The target is a DUF6894 family protein from Sphingomonas.

Target sequence: MPRYRLHLRNEHIDSPDQEGVDLPDLHAARAMAVAGIRDVLAHEVQKGAIDLRGHVDITDDSGGVLETIQFRNAALVIGDSRPQSD

Starting nanobody (both chains numbered sequentially): QVQLQESGGGSVQAGGSLTLSCAASGYTSRISAYGWFRQAPGKENEGVAAISAYFPITTYADSVKGRFTISRDNAKDTVYLRMNSLKPEDTAIYYCASNRRLSSRREDMDYWGQGTQVTVSS

Predicted structure:
């Protein structure tokens, strides 16, 4: 199985993945990354905040970035009328 | 600052079970991984199990695989170590630790609990 690393970063968490995880393919790594972001958001919402800044970099074991997943793209936001930055 | 408080230690006969808890407080959203470590008299501190705070990633020492299970409940900021089929060799002080990195290594842990004694008698 290929080994992936999931590096999570936002204003409060700077979590380089020094272990990695063996997964069948990039699709599985992407699903895990999205689930992890949603867990971060859920944990923070219980403490009264929604902070969509941040991302996960999915890399191979040599450090090559395969995909970057933004927090704001891991969940559908409904009912927010504030302007977005590009 | 993160504070960690272990509980659930005690004495049990060989073959028995215990569940340890580790309650985290403070800036818990900064925790990326939890670990359980143990130290028996006359032995080095060794890693037992580790879990990612947000990803379904766990690691176990070979000596405890199939007997111990680490789990977490982020809503309670709590990590658990369920220990089954306990042996006298499992007797140790068990420590909870956490870090800001996704790492199971003792050297990477940022915060440590005070420890809880587990004693397994034959």
């Amino acid at each position: 199985m290929p080994r992936y690393r999931l590096h999570l970063r936002n204003e409060h968490i700077d979590s380089p993945d020094q272990e990695g995880v063996d997964l069948p393919d990039l699709h599985a790594a992407r699903a895990m990354a999205v689930a992890g972001i949603r867990d971060v958001l859920a944990h923070e919402v219980q403490k009264g905040a929604i902070d969509l800044r941040g991302h996960v970099d999915i890399t191979d074991d040599s450090g090559g970035v395969l995909e970057t997943i933004q927090f704001r793209n891991a969940a559908l936001v409904i009912g927010d009328s504030r302007p977005q930055s590009d | 600052q993160v504070q960690l408080q272990e509980s659930g230690g005690g004495s049990v006969q060989a073959g028995g079970s215990l569940t340890l808890s580790c309650a985290a407080s403070g800036y818990t959203s900064r925790i990326s991984a939890y670990g359980w470590f143990r130290q028996a008299p006359g032995k080095e501190n060794e890693g037992v199990a580790a879990i990612s705070a947000y990803f379904p990633i766990t690691t176990y020492a070979d000596s405890v695989k199939g007997r111990f299970t680490i789990s977490r409940d982020n809503a309670k900021d709590t990590v658990y170590l369920r220990m089954n089929s306990l042996k006298p060799e499992d007797t140790a002080i068990y420590y909870c630790a956490s870090n800001r990195r996704l790492s199971s290594r003792r050297e990477d842990m940022d915060y440590w609990g005070q420890g809880t004694q587990v004693t397994v008698s034959s």

All structures here are computed, and each change in binding reflects how a model judges the variant's interface, not a measurement.

## Variant 1: F55→V, P56→W

In the binder's CDR2, F55 rests against target L6, L8, M32 and G36, and P56 against target M32. Where both are replaced, predicted affinity slips. No reliable binding mode emerges, so the parent sequence stays. Valine may underfill this hydrophobic patch, or tryptophan may crowd it.

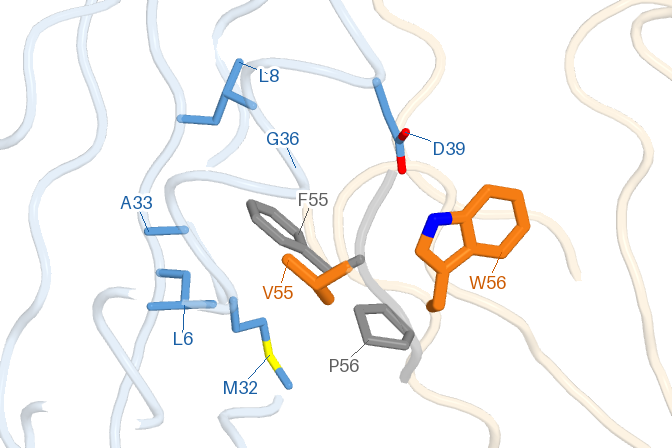
F55→V and P56→W overlaid on the parent's pose near target L6, L8 and M32, with old side chains gray, new ones orange and target residues blue. The close-ups each come from a single predicted structure, whose polar contacts are dashed; only those that persist from model to model count as bonds in the text.

## Variant 2: S29→Y, S32→M

In CDR1, S29 grazes target H43 and S32 hydrogen-bonds to target S15. The double mutant shows greatly enhanced predicted binding and becomes the parent sequence.

Y29 brushes target N10, I13, E44 and D51, while the new methionine meets target L8. Binder R30 gains contact with target V40 and F71, and binder S103 with target Q18. More buried surface may explain the gain, though neither substitution is tested alone.

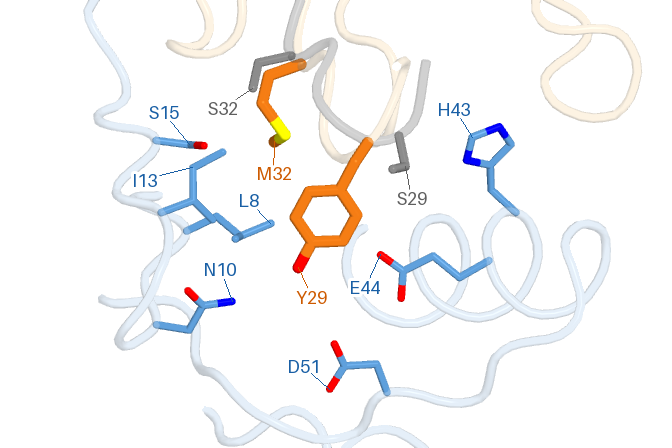
S29→Y and S32→M with target L8, I13, S15 and E44.

## Variant 3: Y54→E, F55→L

CDR2's Y54 lies against target helix residues D39, V40 and H43, hydrogen-bonding to H43, while F55 covers target L6, M32 and G36. Owing to these substitutions, the modelled complex weakens sharply. The model cannot place the binder with confidence. Both aromatic rings are gone, and glutamate may also repel target D39.

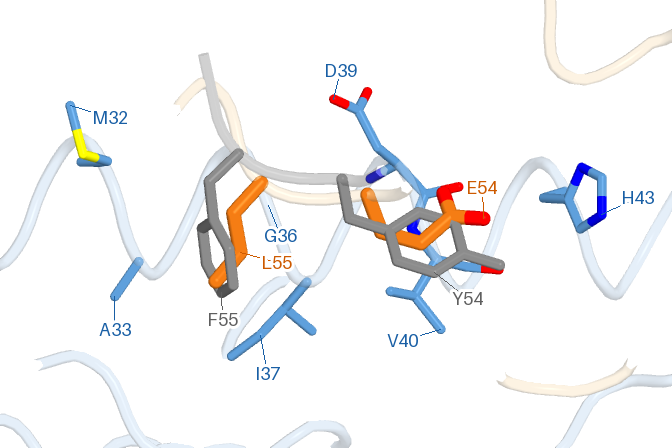
Y54→E and F55→L with target M32, D39, V40 and H43.

## Variant 4: P56→A, R101→S

P56 touches target M32, and CDR3's R101 leans on target loop residues P16 and Q18. Where both are shortened, predicted affinity falls steeply.

A56 makes no lasting contact, and S101 hydrogen-bonds to target S15. Despite gains in CDR1, binder R100 and L102 lose backbone hydrogen bonds to target S15 and Q18, suggesting a loosened CDR3.

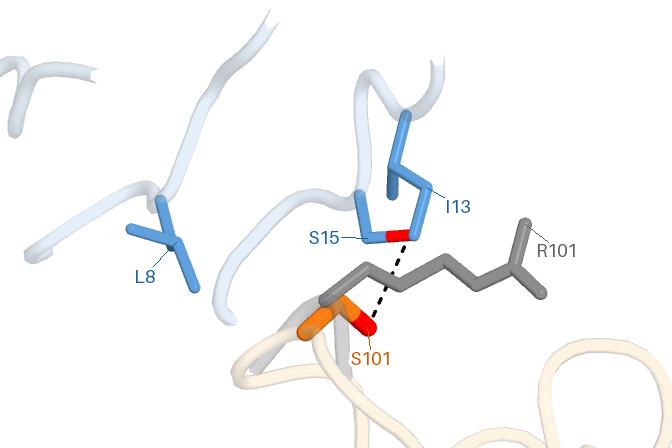
R101→S near target I13 and S15, with the old binder overlaid on the new pose.

## Variant 5: Y54→I

This time Y54 alone changes, at its site on target D39, V40 and H43. The mutant's predicted binding is greatly diminished, with no dependable pose. Hydrophobicity alone seems insufficient, since isoleucine offers neither a flat ring nor a hydrogen bond to target H43.

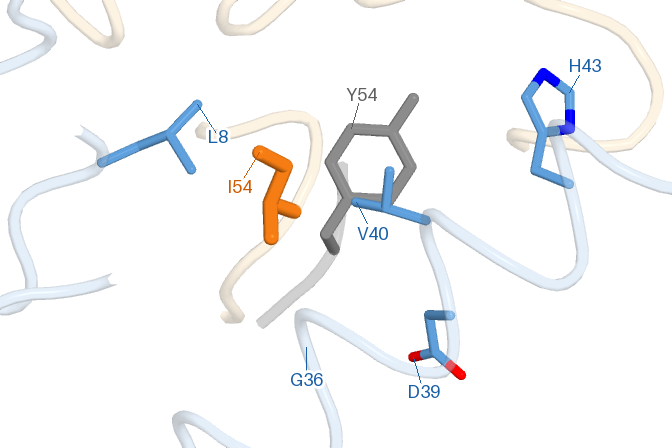
Y54→I with target D39, V40 and H43.

## Variant 6: R30→L, R101→L, S104→D

R30 contacts target I13, V40 and F71 and forms a salt bridge with target E44. R101 lies on target P16 and Q18, and S104 hydrogen-bonds to target E19. Owing to the three substitutions, the modelled complex becomes far weaker.

No convincing pose remains. Removing two positive charges and adding a negative one probably suits this acidic surface poorly, but individual effects cannot be separated.

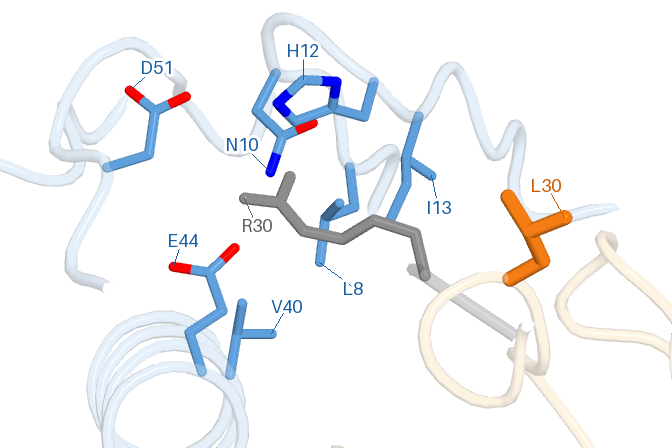
R30→L with target I13, V40 and E44.

## Variant 7: Y54→T

The parent sequence still has Y54 against target D39, V40 and H43. Where threonine replaces it, predicted affinity drops heavily and the binder's placement becomes uncertain. Threonine keeps a hydroxyl, but is probably too short to reach target H43 or cover the helix.

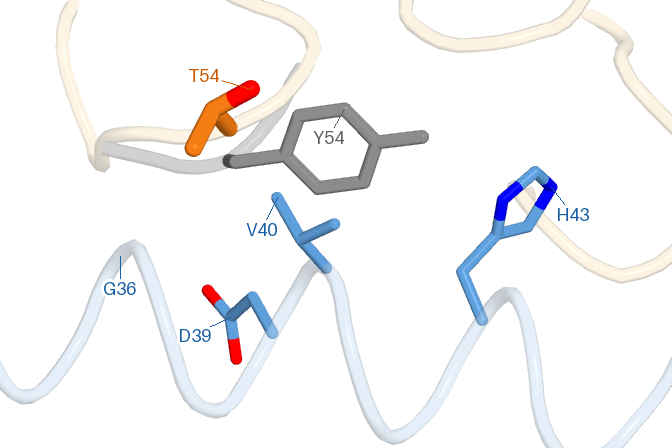
Y54→T with target G36, D39, V40 and H43.

## Variant 8: R30→K, D108→Y

R30 pairs with target E44 and touches target I13, V40 and F71, while CDR3's D108 only skims target Q18. This mutant has much diminished predicted binding.

Y108 settles against target Q18, but K30 finds no consistent partner. Charge alone may not replace arginine's broad guanidinium group, although the tyrosine could also be responsible.

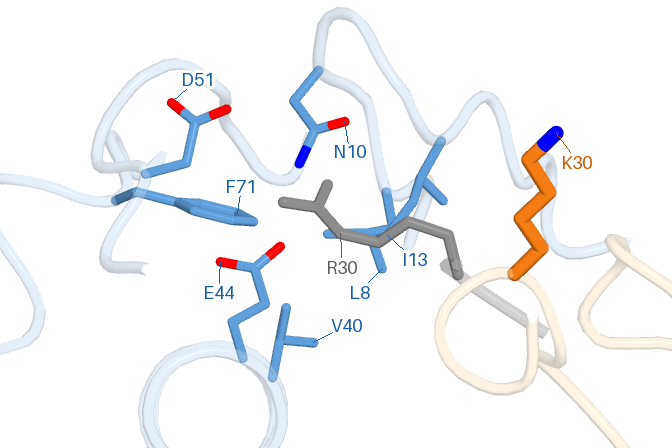
R30→K with target I13, V40, E44 and F71.

## Variant 9: T28→S

CDR1's T28 makes only glancing contact with target K47. Owing to T28→S, the modelled complex weakens.

S28 has no persistent contact. Binder R30 and T59 pick up target D51 and E19, but binder F55 and I57 lose target M32, and I57 also loses target V21. The missing methyl may alter how the binder sits.

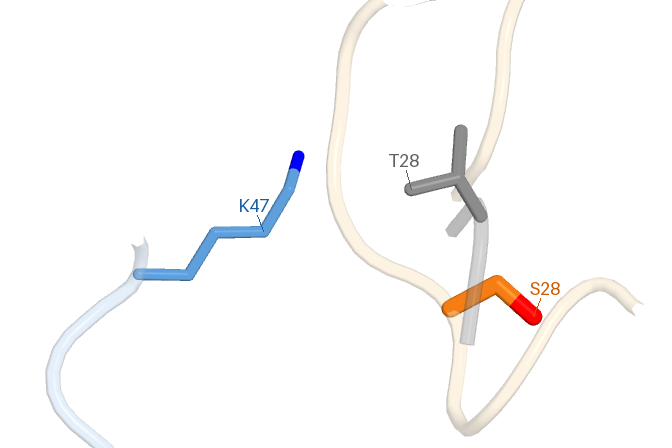
T28→S beside target K47.

## Variant 10: R100→K

CDR3's R100 hydrogen-bonds through its backbone to target S15. Where lysine takes its place, predicted affinity slips. The backbone bond and positive charge both survive, so the contacts do not explain the loss.

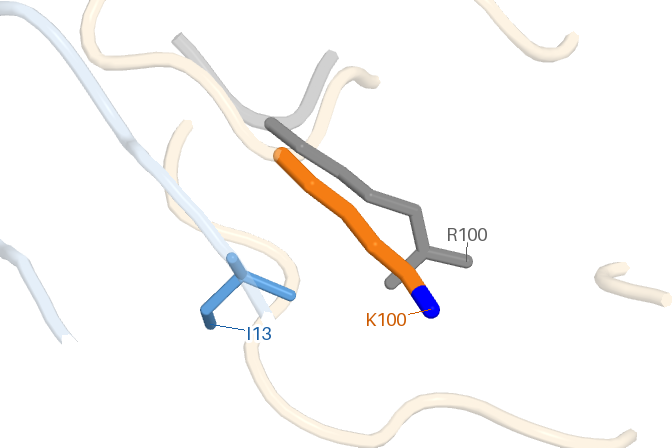
R100→K near target I13.

## Variant 11: P56→V

P56, which rests on target M32, now changes alone. The mutant's predicted binding is strongly diminished.

V56 fails to hold that contact, though binder Y29 gains target E44. As both alanine and valine lose the methionine, proline's rigid ring probably shapes CDR2 for this surface.

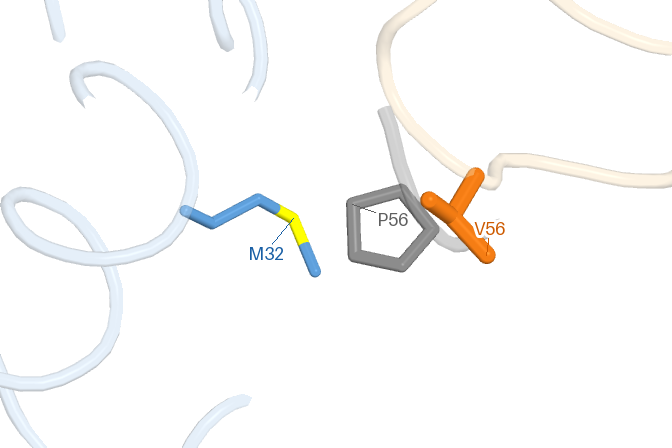
P56→V beside target M32.

## Variant 12: Y54→R, R101→K, L102→F

Y54 covers target D39, V40 and H43, and R101 touches target P16 and Q18. L102 lies against target D17 and pairs backbones with target Q18. Owing to these substitutions, the modelled complex weakens greatly, leaving no trustworthy pose. Losing Y54 could suffice, so this says little about the CDR3 changes.

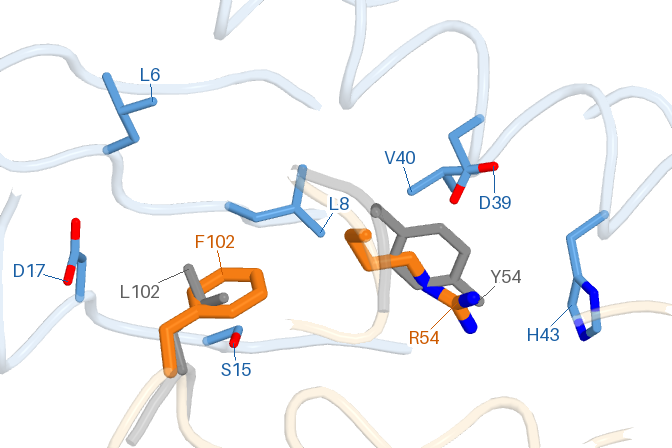
Y54→R and L102→F with target D17, D39, V40 and H43.

## Variant 13: L102→R

L102 holds the backbone of target Q18 and sets a nonpolar side chain beside acidic target D17. Where arginine replaces it, predicted affinity climbs, and this becomes the parent sequence.

R102 pairs backbones with target P16 and Q18, forms a salt bridge with target D17 and hydrogen-bonds to the backbone of target G20. Binder R30 also gains target L8. Arginine likely suits this loop by preserving packing while adding complementary charge and hydrogen-bond donors.

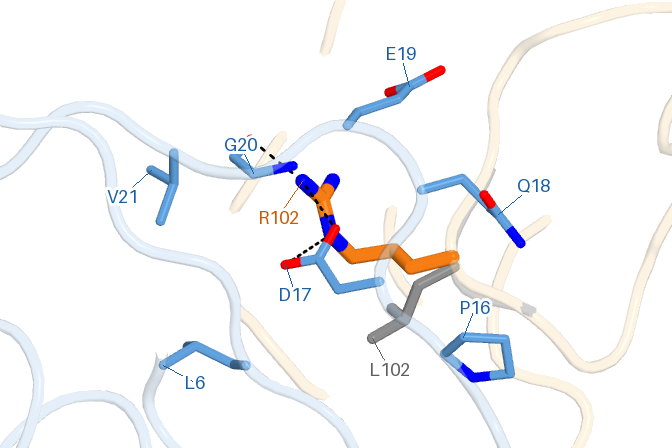
L102→R with target P16, D17, Q18 and G20.

## Variant 14: Y54→N, D108→Q

Y54 sits on the target helix, bonded to target H43, and D108 grazes target Q18. The mutant shows severely diminished predicted binding, with no credible pose. Asparagine can hydrogen-bond but probably lacks tyrosine's reach and surface, though D108→Q may contribute.

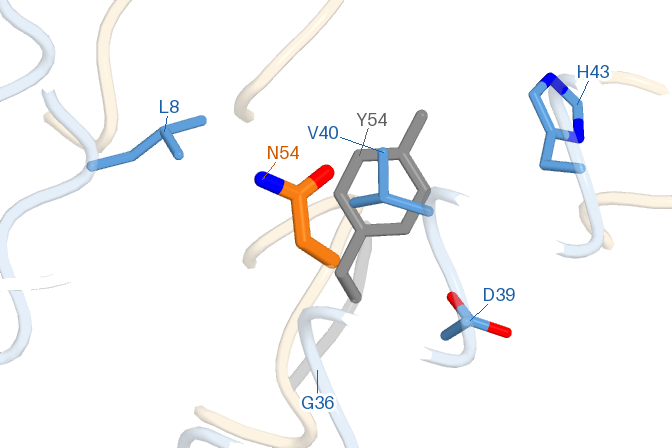
Y54→N with target D39, V40 and H43.

## Variant 15: M32→S, A33→S, D108→A

Binder M32 touches target L8 and S15, binder A33 has no regular contact, and D108 skims target Q18. Owing to these substitutions, the modelled complex strengthens, and all three enter the parent sequence.

The restored S32 hydrogen-bonds to target S15, while S33 and A108 add no contacts. Binder Y27 now hydrogen-bonds to target H12, and Y29 trades target I13 for H12 and K47. Binder R30 loses target L8 and its salt bridge with target E44. A better-seated CDR1 or less negative charge could explain the gain, but no substitution is isolated.

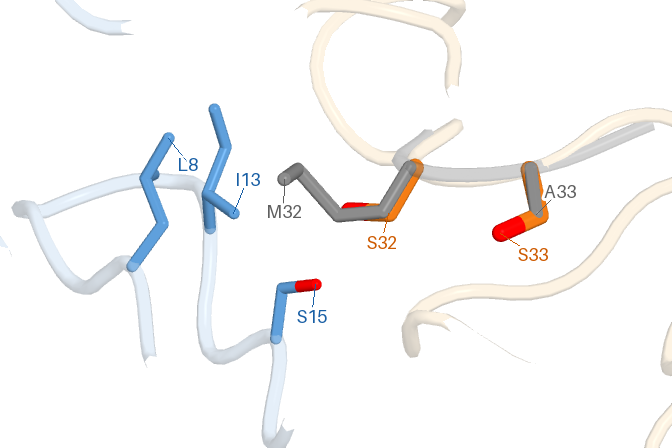
Binder M32→S and A33→S with target L8, I13 and S15.

## Variant 16: R102→S

R102 engages target S15 through Q18 and G20, including the salt bridge to D17. Where serine replaces it, predicted affinity plunges.

The binder shifts, and S102 touches only target Q18. Binder Y27 and Y29 leave target H12, while Y29 finds target D51 and R30 regains target E44. The arginine seems to anchor the whole orientation.

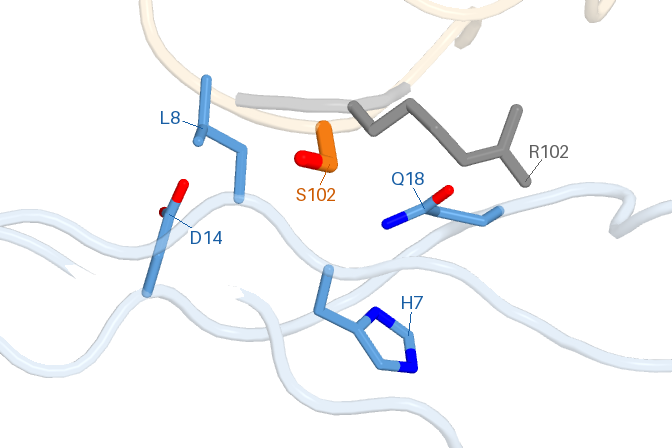
R102→S near target L8 and Q18, with the old binder overlaid on the new pose.

## Variant 17: Y29→F

Y29 nestles against target H12, E44 and K47. The phenylalanine mutant has sharply diminished predicted binding.

F29 merely brushes target H43, and binder Y27 and Y54 lose their hydrogen bonds to target H12 and H43. The hydroxyl may help seat the ring among polar neighbors, although no specific bond from it explains the effect.

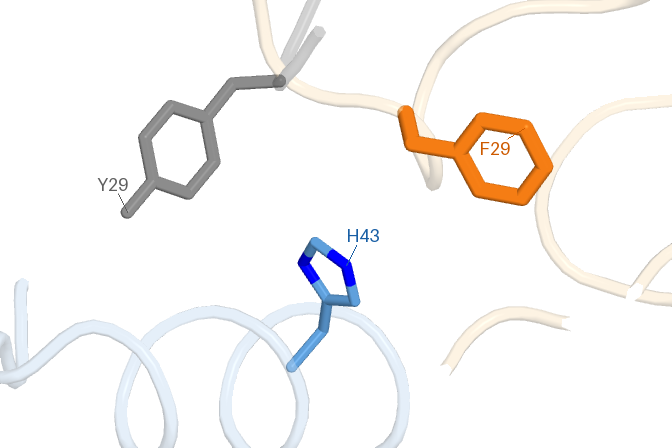
Y29→F near target H43, with the old binder overlaid on the new pose.

## Variant 18: R102→G

R102 grips the target loop around D17 with both backbone and side chain. Owing to R102→G, the modelled complex weakens drastically.

G102 keeps no stable contact, the binder moves, and CDR1 again abandons target H12 and K47. Glycine's flexibility probably compounds the loss of the salt bridge.

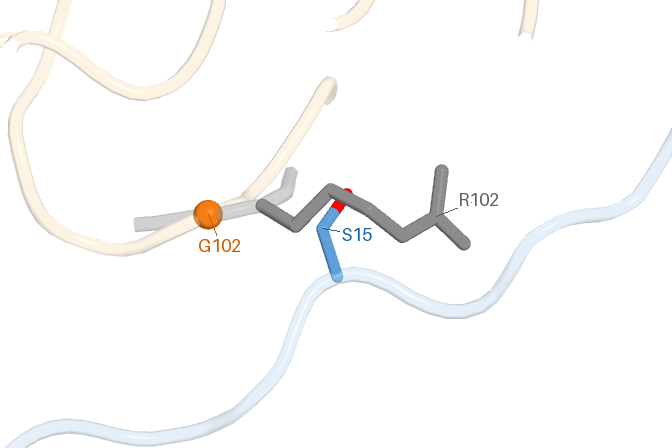
R102→G near target S15, with the old binder overlaid on the new pose.

## Variant 19: R102→L

This restores the starting residue in place of the arginine bound to target D17 and G20. Where leucine returns, predicted affinity falls a long way.

L102 keeps the backbone pairing with target Q18 but lies against target H7 and L8, and the binder shifts as it does with serine and glycine. Leucine supports earlier parent sequences, so this version may depend especially on arginine's polar contacts.

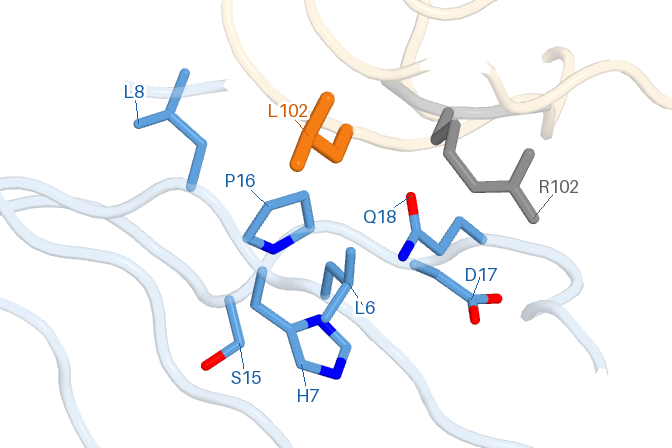
R102→L with target H7, L8, D17 and Q18.

## What the predictions favor

The best design overall is variant 15, which carries S29→Y, A33→S, L102→R and D108→A. It has a confidently modelled interface and far better predicted binding than the start.

Its sequence is: QVQLQESGGGSVQAGGSLTLSCAASGYTYRISSYGWFRQAPGKENEGVAAISAYFPITTYADSVKGRFTISRDNAKDTVYLRMNSLKPEDTAIYYCASNRRRSSRREAMDYWGQGTQVTVSS

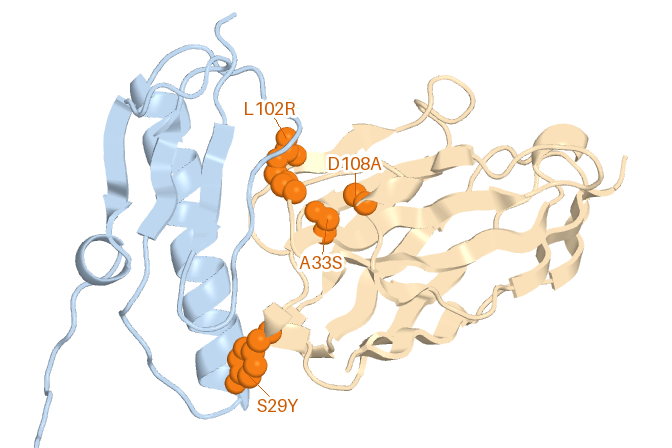
The final complex, with the target pale blue, the binder pale orange and side chains that differ from the start as orange spheres.

The predictions favor tyrosine at binder position 54, covering the target helix and hydrogen-bonding to H43. Beside it, F55 and rigid P56 cover the hydrophobic patch around target M32, with I57 reaching target V21. Only positions 54 and 56 are tested alone here.

The target's acidic loop favors arginine at binder 102, combining backbone pairing with a salt bridge to D17, supported by R101 and S104. In CDR1, the model prefers tyrosine at 29, while Y27 and S32 hydrogen-bond to target H12 and S15. Framework R72 and D77 add salt bridges to target D39 and K47.

Avoid nonaromatic residues at binder 54, replacing P56, or uncharged residues at 102. Treat conservative substitutions cautiously too, since T28→S, R100→K and Y29→F each lower predicted binding.